# A minibinder against the GIN domain of a Saprospira protein

The target was an auto-transporter adhesin head GIN domain-containing protein from Saprospira, possibly represented here by a single domain. Its site combined a helical stretch, bearing both nonpolar and polar side chains, with neighbouring loops.

Target sequence: MKRIFYKLMIVFCLFASSALHAQASKIIHQSMTLDGAQTININVVGAKVEVKPSQGHRLMIETKIEIAVPSPRLLDFIVNQGRYNLVKEIDLATNELTVSSKKTNNVLMVKGKECMETLSYIFYVPEAVKFANNSTIQDLSTE

Starting minibinder, 65 residues: GYVGLEVEDGDVFIALSDEDGNLNNVIAAKSYEEAREELQKLLSDEEYRDAAEEALERLDEIEAQ

Folding the sequences together gives this model.
Amino acid sequence: MKRIFYKLMIVFCLFASSALHAQASKIIHQSMTLDGAQTININVVGAKVEVKPSQGHRLMIETKIEIAVPSPRLLDFIVNQGRYNLVKEIDLATNELTVSSKKTNNVLMVKGKECMETLSYIFYVPEAVKFANNSTIQDLSTE
Amino acid sequence: GYVGLEVEDGDVFIALSDEDGNLNNVIAAKSYEEAREELQKLLSDEEYRDAAEEALERLDEIEAQ
């Protein structure tokens, strides 16, 4: 097999790989104080959620974002607008902290077309805190 | 509502957020002319009219530099 044939195959494979991945992705990090809460409710919609224990005193969140537009600069711009930041609320009567996505039934529009977004979260939760309710809650103390 | 602008390498990014700060729409314009056209469409939208006027002035200032 001639070397020219190998070079043509390599170029073709590289070109074909580019055509299969029309998206951009980014990982962001947040941290939040618990403000004395002993229970955390996680209320995020349309996302994969993992919960891991931590030894610290803050809630730490890792968010992975993928969008169906192959533009890392556009994704950086959207992230900088705060779209994917989570917010917290404290219920003083129950001493429960709720972490939720912002008001979120809005579909992201890019050039007048719906932009599909895929979100996944990893919550690093201090071991002294319990999970409550039936939303996207995982029992941290499975032992 | 609010209108955010960012210009990078001749591209103009426009962010439309409601009064609560929720991002509703993003427009990626390939030129100042395209960006101006998109902002001008917002002048008929009561929620964004005032912010679009400010954004048009800001866009002209950036272009003139």

The binder's first two strands faced R73, L74, F77 and Q81 on the target's helix, while its third strand ran alongside the target's loop at M109 and K111. All structures and binding effects described here, however plausible, were computed rather than measured.

Each design was made from the running best, initially the starting sequence, and compared with it. Mutations always refer to the binder.

## 1. E6A+F13L+L23G+N24Q

Binder E6 lay against target F77, and F13 against L74 and F77. Binder L23 packed against target I78, R83 and L108 and made backbone hydrogen bonds to R83 and N106, while N24 also hydrogen-bonded to N106. With E6A+F13L+L23G+N24Q, predicted binding went down sharply. No reliable complex emerged. Three side chains had shrunk, which may have removed too much contact surface, but no single mutation could be blamed.

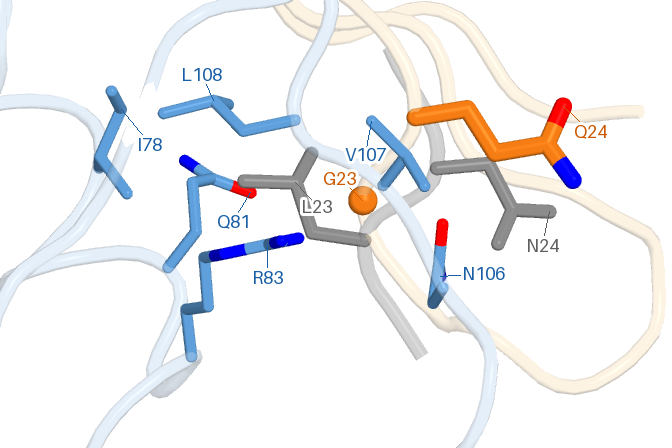
L23G and N24Q near target I78, R83, N106 and L108, with old side chains in gray, new ones in orange and target residues in blue. Dashes in these pictures mark polar contacts in a single prediction; the description keeps to bonds found in a majority of the models.

## 2. F13Y+A15I

Both positions lay on the binder's second strand, F13 touching target L74 and F77, and A15 touching F77 and Q81. Once F13Y+A15I was made, the modelled interaction was severely undermined. The binder's placement became uncertain. Either the added hydroxyl or the branched isoleucine might have crowded the target's helix.

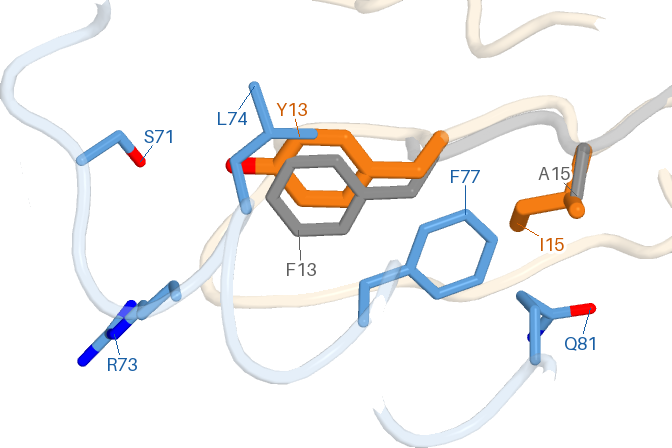
F13Y and A15I, laid onto the earlier design's pose, beside target R73, L74, F77 and Q81.

## 3. F13Y+S17Y

The same tyrosine substitution, at the contact with target L74 and F77, was paired with a mutation of binder S17, which had no steady partner on the target. The takeaway for F13Y+S17Y was that predicted binding deteriorated. With no dependable pose, contacts could not explain the loss, although a large ring in place of serine might have disturbed the strand's surroundings.

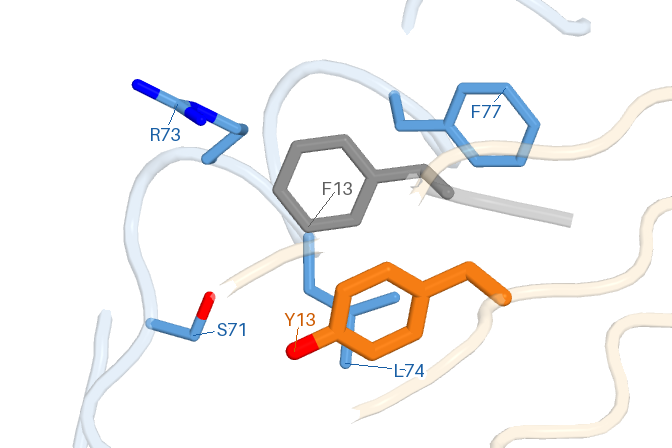
F13Y beside target S71, R73, L74 and F77.

## 4. E6R+A15T

Binder E6 and A15 both rested on target F77, and A15 also met Q81. The predictions suggested that E6R+A15T may have rendered the binder less potent than the running best. Its position on the target was unresolved. Arginine brought positive charge toward a helix already carrying R73, and threonine added bulk near F77, so either could have been unfavorable.

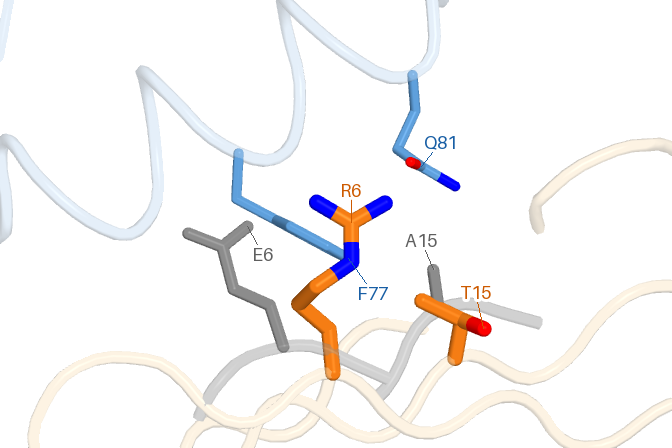
A15T and E6R near target F77 and Q81.

## 5. A28L+Y32I

Binder A28, on the third strand, only grazed target K111, and Y32, in the first helix, made no lasting contact. Carrying A28L+Y32I, the binder formed a predicted interaction that roughly matched that of the running best. Leucine still just brushed K111, and isoleucine found no partner, suggesting that both were too peripheral to matter much. Neither was kept.

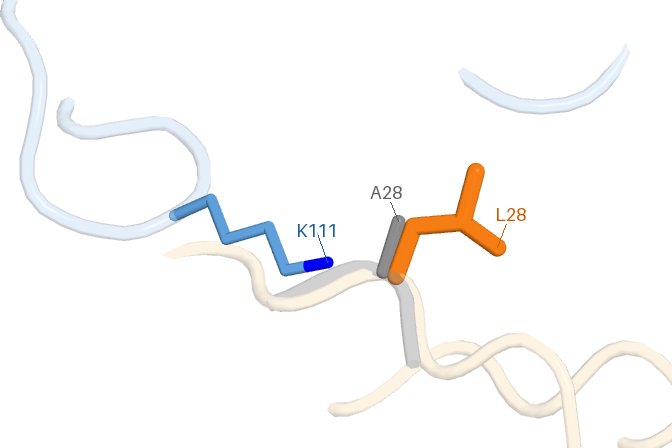
A28L beside target K111.

## 6. D9T+I14R

Binder D9, in a loop, lightly touched target R73, and I14, on the second strand, lightly touched F77. With D9T+I14R, computed binding fell steeply. No trustworthy arrangement was found, and such faint original contacts explained little. Arginine may have disrupted the binder's own packing, or the shift toward positive charge may have been unwelcome near target R73.

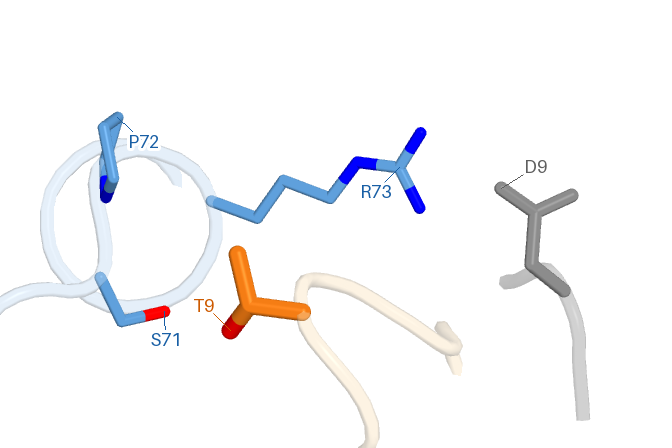
D9T, laid onto the earlier design's pose, near target S71, P72 and R73.

## 7. F13V+L23G

Binder F13 covered target L74 and F77, while L23 sat among I78, R83 and L108. Once F13V+L23G was made, the predicted interaction was greatly weakened. The complex could not be modelled with confidence. Trimming two hydrophobic contacts together probably left too little surface to bury, and glycine may also have loosened the binder's loop.

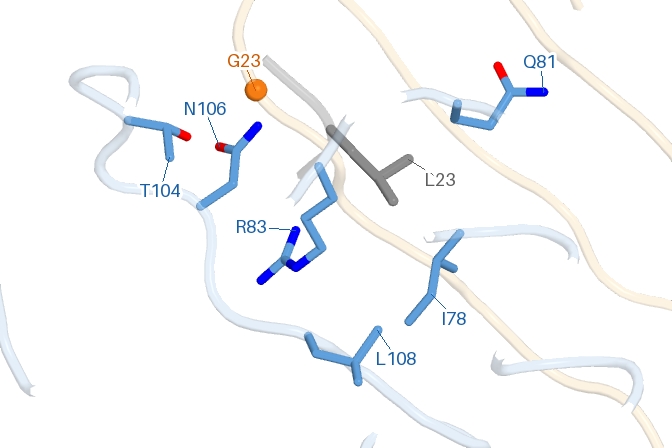
L23G near target I78, R83, N106 and L108.

## 8. E6Q+L23F

Binder E6 adjoined target F77, and L23 occupied the patch formed by I78, R83 and L108. The takeaway for E6Q+L23F was a decline in predicted binding. The pose was again doubtful. Glutamine kept glutamate's shape without its charge, and phenylalanine exchanged leucine's branched tip for a flat ring, so the cost could have been electrostatic, steric or both.

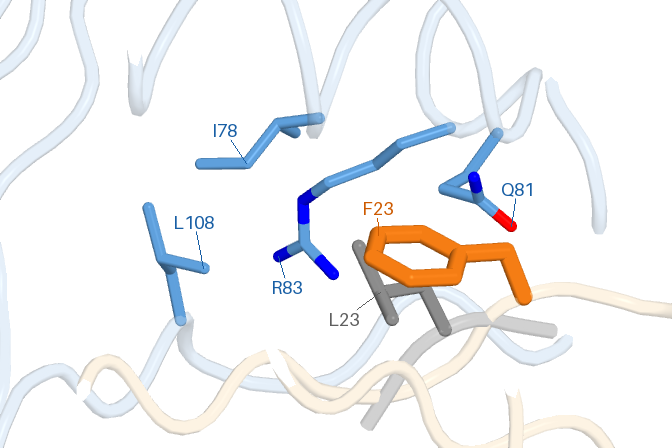
L23F among target I78, Q81, R83 and L108.

## 9. V26W

Binder V26 packed against target F77, and its backbone hydrogen-bonded to the backbones of M109 and K111. In the predictions, V26W appeared to leave the binder less potent than the running best. No convincing pose remained. Tryptophan was probably too large to fit beside the helix while the strand stayed paired with the target's loop.

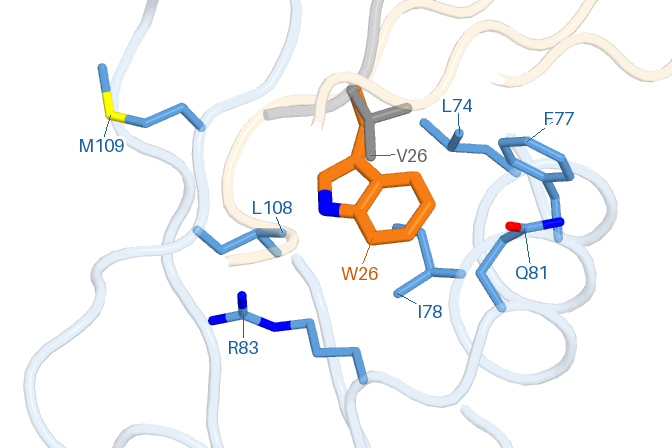
V26W near target L74, F77, I78, L108 and M109.

## 10. E6R+F13S

Binder E6 and F13 shared target F77 as a partner, with F13 also reaching L74. Carrying E6R+F13S, the binder formed a weaker predicted interaction than the running best did. It could not be placed reliably. Serine offered little cover for two hydrophobic side chains, and the charge reversal may have added repulsion from target R73.

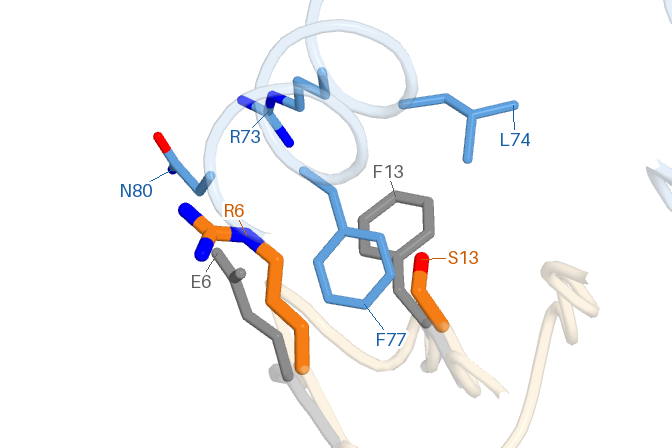
E6R and F13S, laid onto the earlier design's pose, beside target R73, L74, F77 and N80.

## 11. A15L+L23M

Binder A15 faced target F77 and Q81, and L23 leaned on I78, R83 and L108. With A15L+L23M, predicted binding went down. The model gave no firm pose. Both replacements were nonpolar, which pointed to shape as the problem: leucine may have overfilled position 15, or flexible methionine may have fitted less snugly at 23.

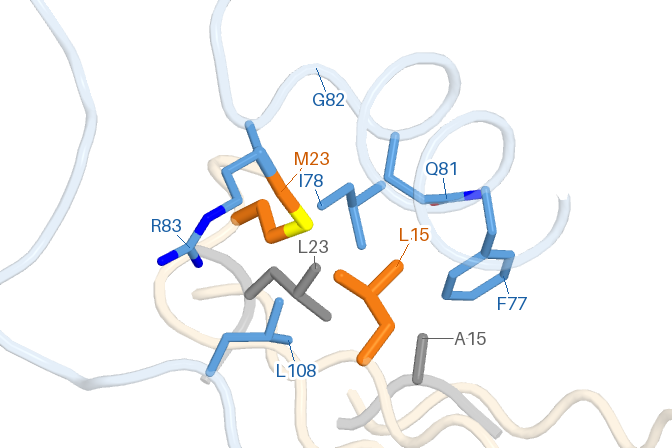
L23M and A15L near target F77, I78, Q81, R83 and L108.

## 12. F13Y

Here binder F13, packed against target L74 and F77, was mutated alone. Once F13Y was made, the predicted interaction was preserved much as in the running best. Tyrosine retained both contacts and also reached target R73, with no clear benefit, and it was not kept. Its tolerance implicated A15I and S17Y, alone or in combination with it, in the losses of designs 2 and 3.

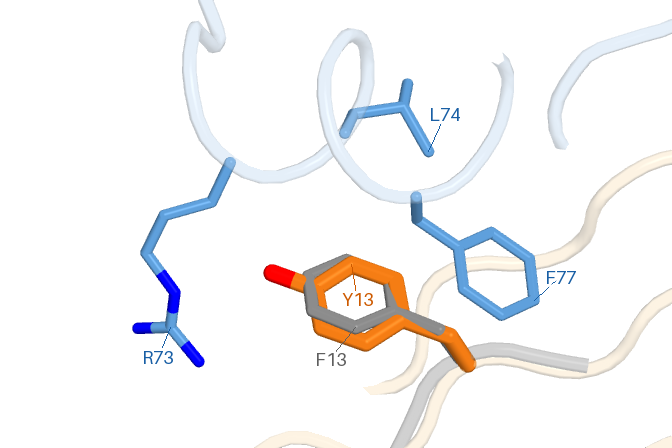
F13Y against target R73, L74 and F77.

## 13. A15G

This mutation removed the methyl group with which binder A15 touched target F77 and Q81. The takeaway for A15G was that predicted binding improved greatly, and the design became the running best.

Glycine scarcely touched F77, but contacts shifted elsewhere. Binder D11 now packed against target R73, D18 hydrogen-bonded to N106 and N24 to R83, while L23 lost its packing against I78, R83 and L108. Even a methyl group had apparently been in the way, and removing it may have let the binder settle differently on the helix. That reading also fitted the losses in designs carrying isoleucine, threonine or leucine here.

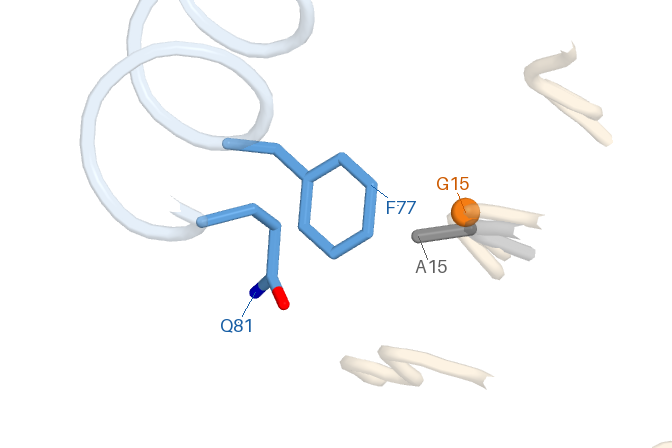
A15G beside target F77 and Q81.

## 14. V26L

In the new running best, binder V26 touched target F77 and I78 and paired through its backbone with M109 and K111. By prediction, V26L left the binder about equally potent. Leucine kept these contacts and added target L74, L108 and V110. The position seemed to have room for leucine, though not tryptophan, but the extra contacts brought no evident gain. Valine was retained.

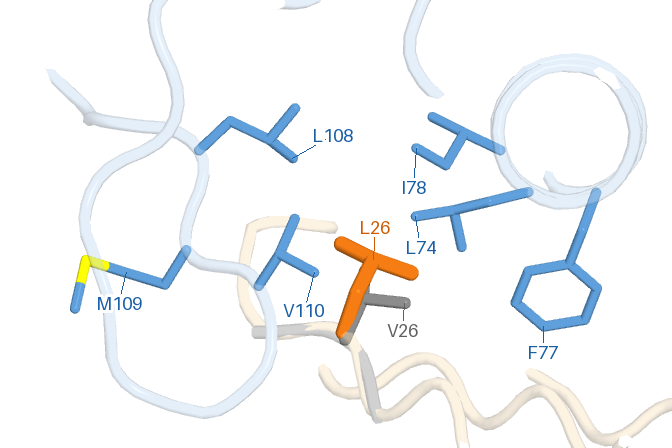
V26L among target L74, F77, I78, L108, M109 and V110.

## 15. E6D+D60A

Binder E6 still rested on target F77, whereas D60, in the second helix, had no steady contact. Carrying E6D+D60A, the binder formed a stronger predicted interaction, and this design became the running best.

D6 kept the F77 contact and gained a salt bridge and a backbone hydrogen bond with target R73. Around that arginine, binder D11 exchanged its packing and salt bridge for a backbone hydrogen bond, and E8 lost such a bond. Binder L23 regained target I78 and L108. The shorter acid may have been better placed to meet R73, but although A60 made no steady contact, its contribution could not be excluded.

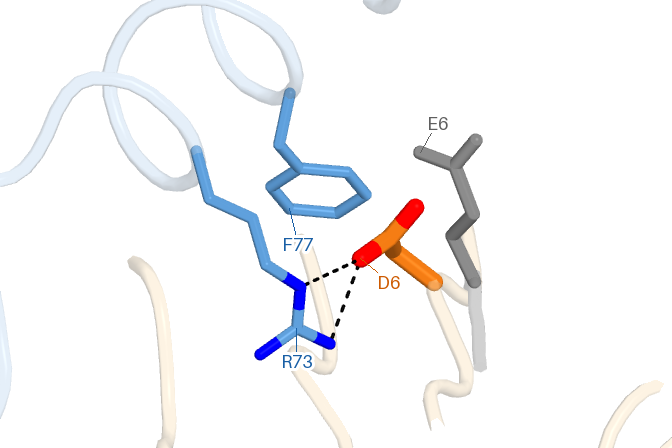
E6D beside target R73 and F77.

## 16. F13E+G15N+N25M+V26G

Binder F13 now lay against target R73, L74 and F77, G15 grazed F77, and N25 brushed L108 and M109. Binder V26 touched L74 and F77 while pairing with M109 and K111. With F13E+G15N+N25M+V26G, predicted binding dropped heavily. No credible pose survived. A charge on the hydrophobic patch, renewed bulk at 15 and the loss of valine's side chain were all plausible, inseparable causes.

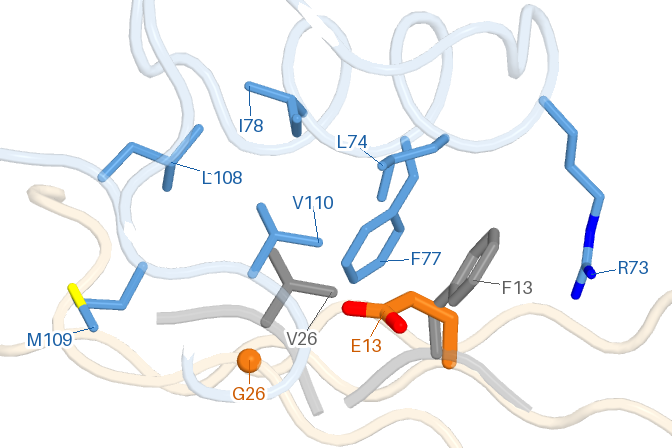
V26G and F13E, laid onto the earlier design's pose, near target R73, L74, F77 and M109.

## 17. D6S+F13W

Binder D6 held target R73 by a salt bridge and a backbone hydrogen bond, and also touched F77. Binder F13 packed against R73, L74 and F77. Once D6S+F13W was made, the modelled interaction was badly undermined. Serine kept only the F77 contact, whereas tryptophan retained all three partners. Losing the bonds to R73 was the visible explanation, although strain from the larger ring remained possible.

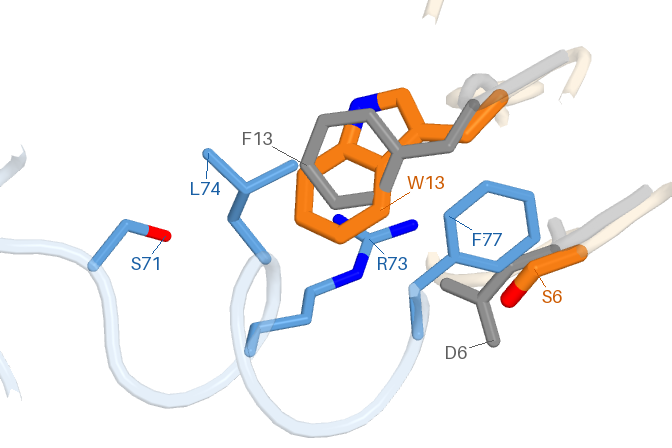
F13W and D6S beside target R73, L74 and F77.

## 18. F13L+N24H+N25E+I62E

Binder F13 covered target R73, L74 and F77. Binder N24 hydrogen-bonded to target N106 and paired with the backbone of M109, N25 skimmed L108 and M109, and I62 had no steady partner. The takeaway for F13L+N24H+N25E+I62E was that predicted binding improved, and all four mutations were kept.

L13 preserved all three contacts, so an aromatic ring appeared unnecessary, and F13L alone seemed unlikely to explain the loss in design 1. H24 gave up the N106 bond but kept the backbone pairing, E25 packed against M109, and E62 stayed out of contact. Closer packing along the loop, or added negative charge facing a basic site, may have helped, but no mutation was isolated.

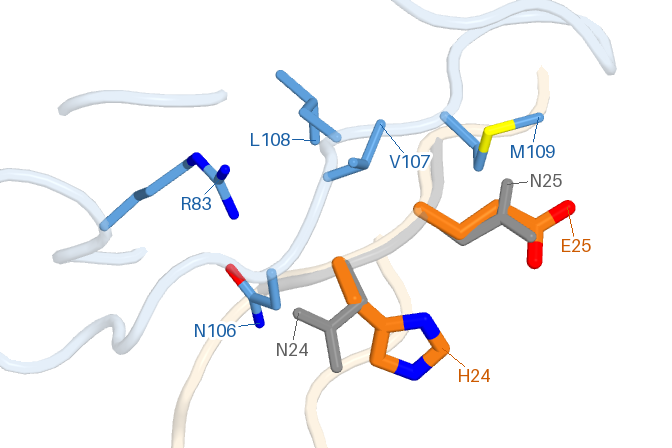
N24H and N25E near target R83, N106, L108 and M109.

## The final design

Design 18 was the best overall, carrying E6D+F13L+A15G+N24H+N25E+D60A+I62E. It was predicted to bind far better than the starting design, with a confidently modelled interface.

Final sequence: GYVGLDVEDGDVLIGLSDEDGNLHEVIAAKSYEEAREELQKLLSDEEYRDAAEEALERLAEEEAQ

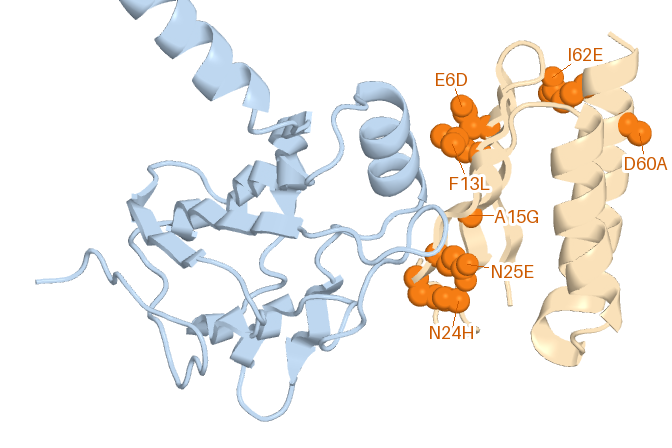
The whole final complex, with the target in pale blue, the binder in pale orange and side chains that differ from the start as orange spheres.

## What the target wanted from a binder

The predictions favored acidic side chains around target R73, where binder D6, E8 and D11 all formed salt bridges in the final model. Every design with a neutral or positive residue at position 6 lost ground, though always alongside other mutations.

Against target L74 and F77, they favored moderately sized hydrophobic groups: leucine, phenylalanine or tyrosine at binder position 13, and valine or leucine at 26. Position 15 was best left as glycine, the only mutation shown to improve predicted binding by itself.

Binder L23 packed among target I78, Q81, R83 and L108, and no design replacing it fared as well. Binder positions 24 and 26 secured the third strand through backbone hydrogen bonds to target M109 and K111, with E25 resting on M109.

The predictions argued against bulk at 15 and tryptophan at 26, and, less conclusively, against small or charged residues at 13. More contacts did not in themselves improve predicted binding, and the largest gain came from taking a side chain away.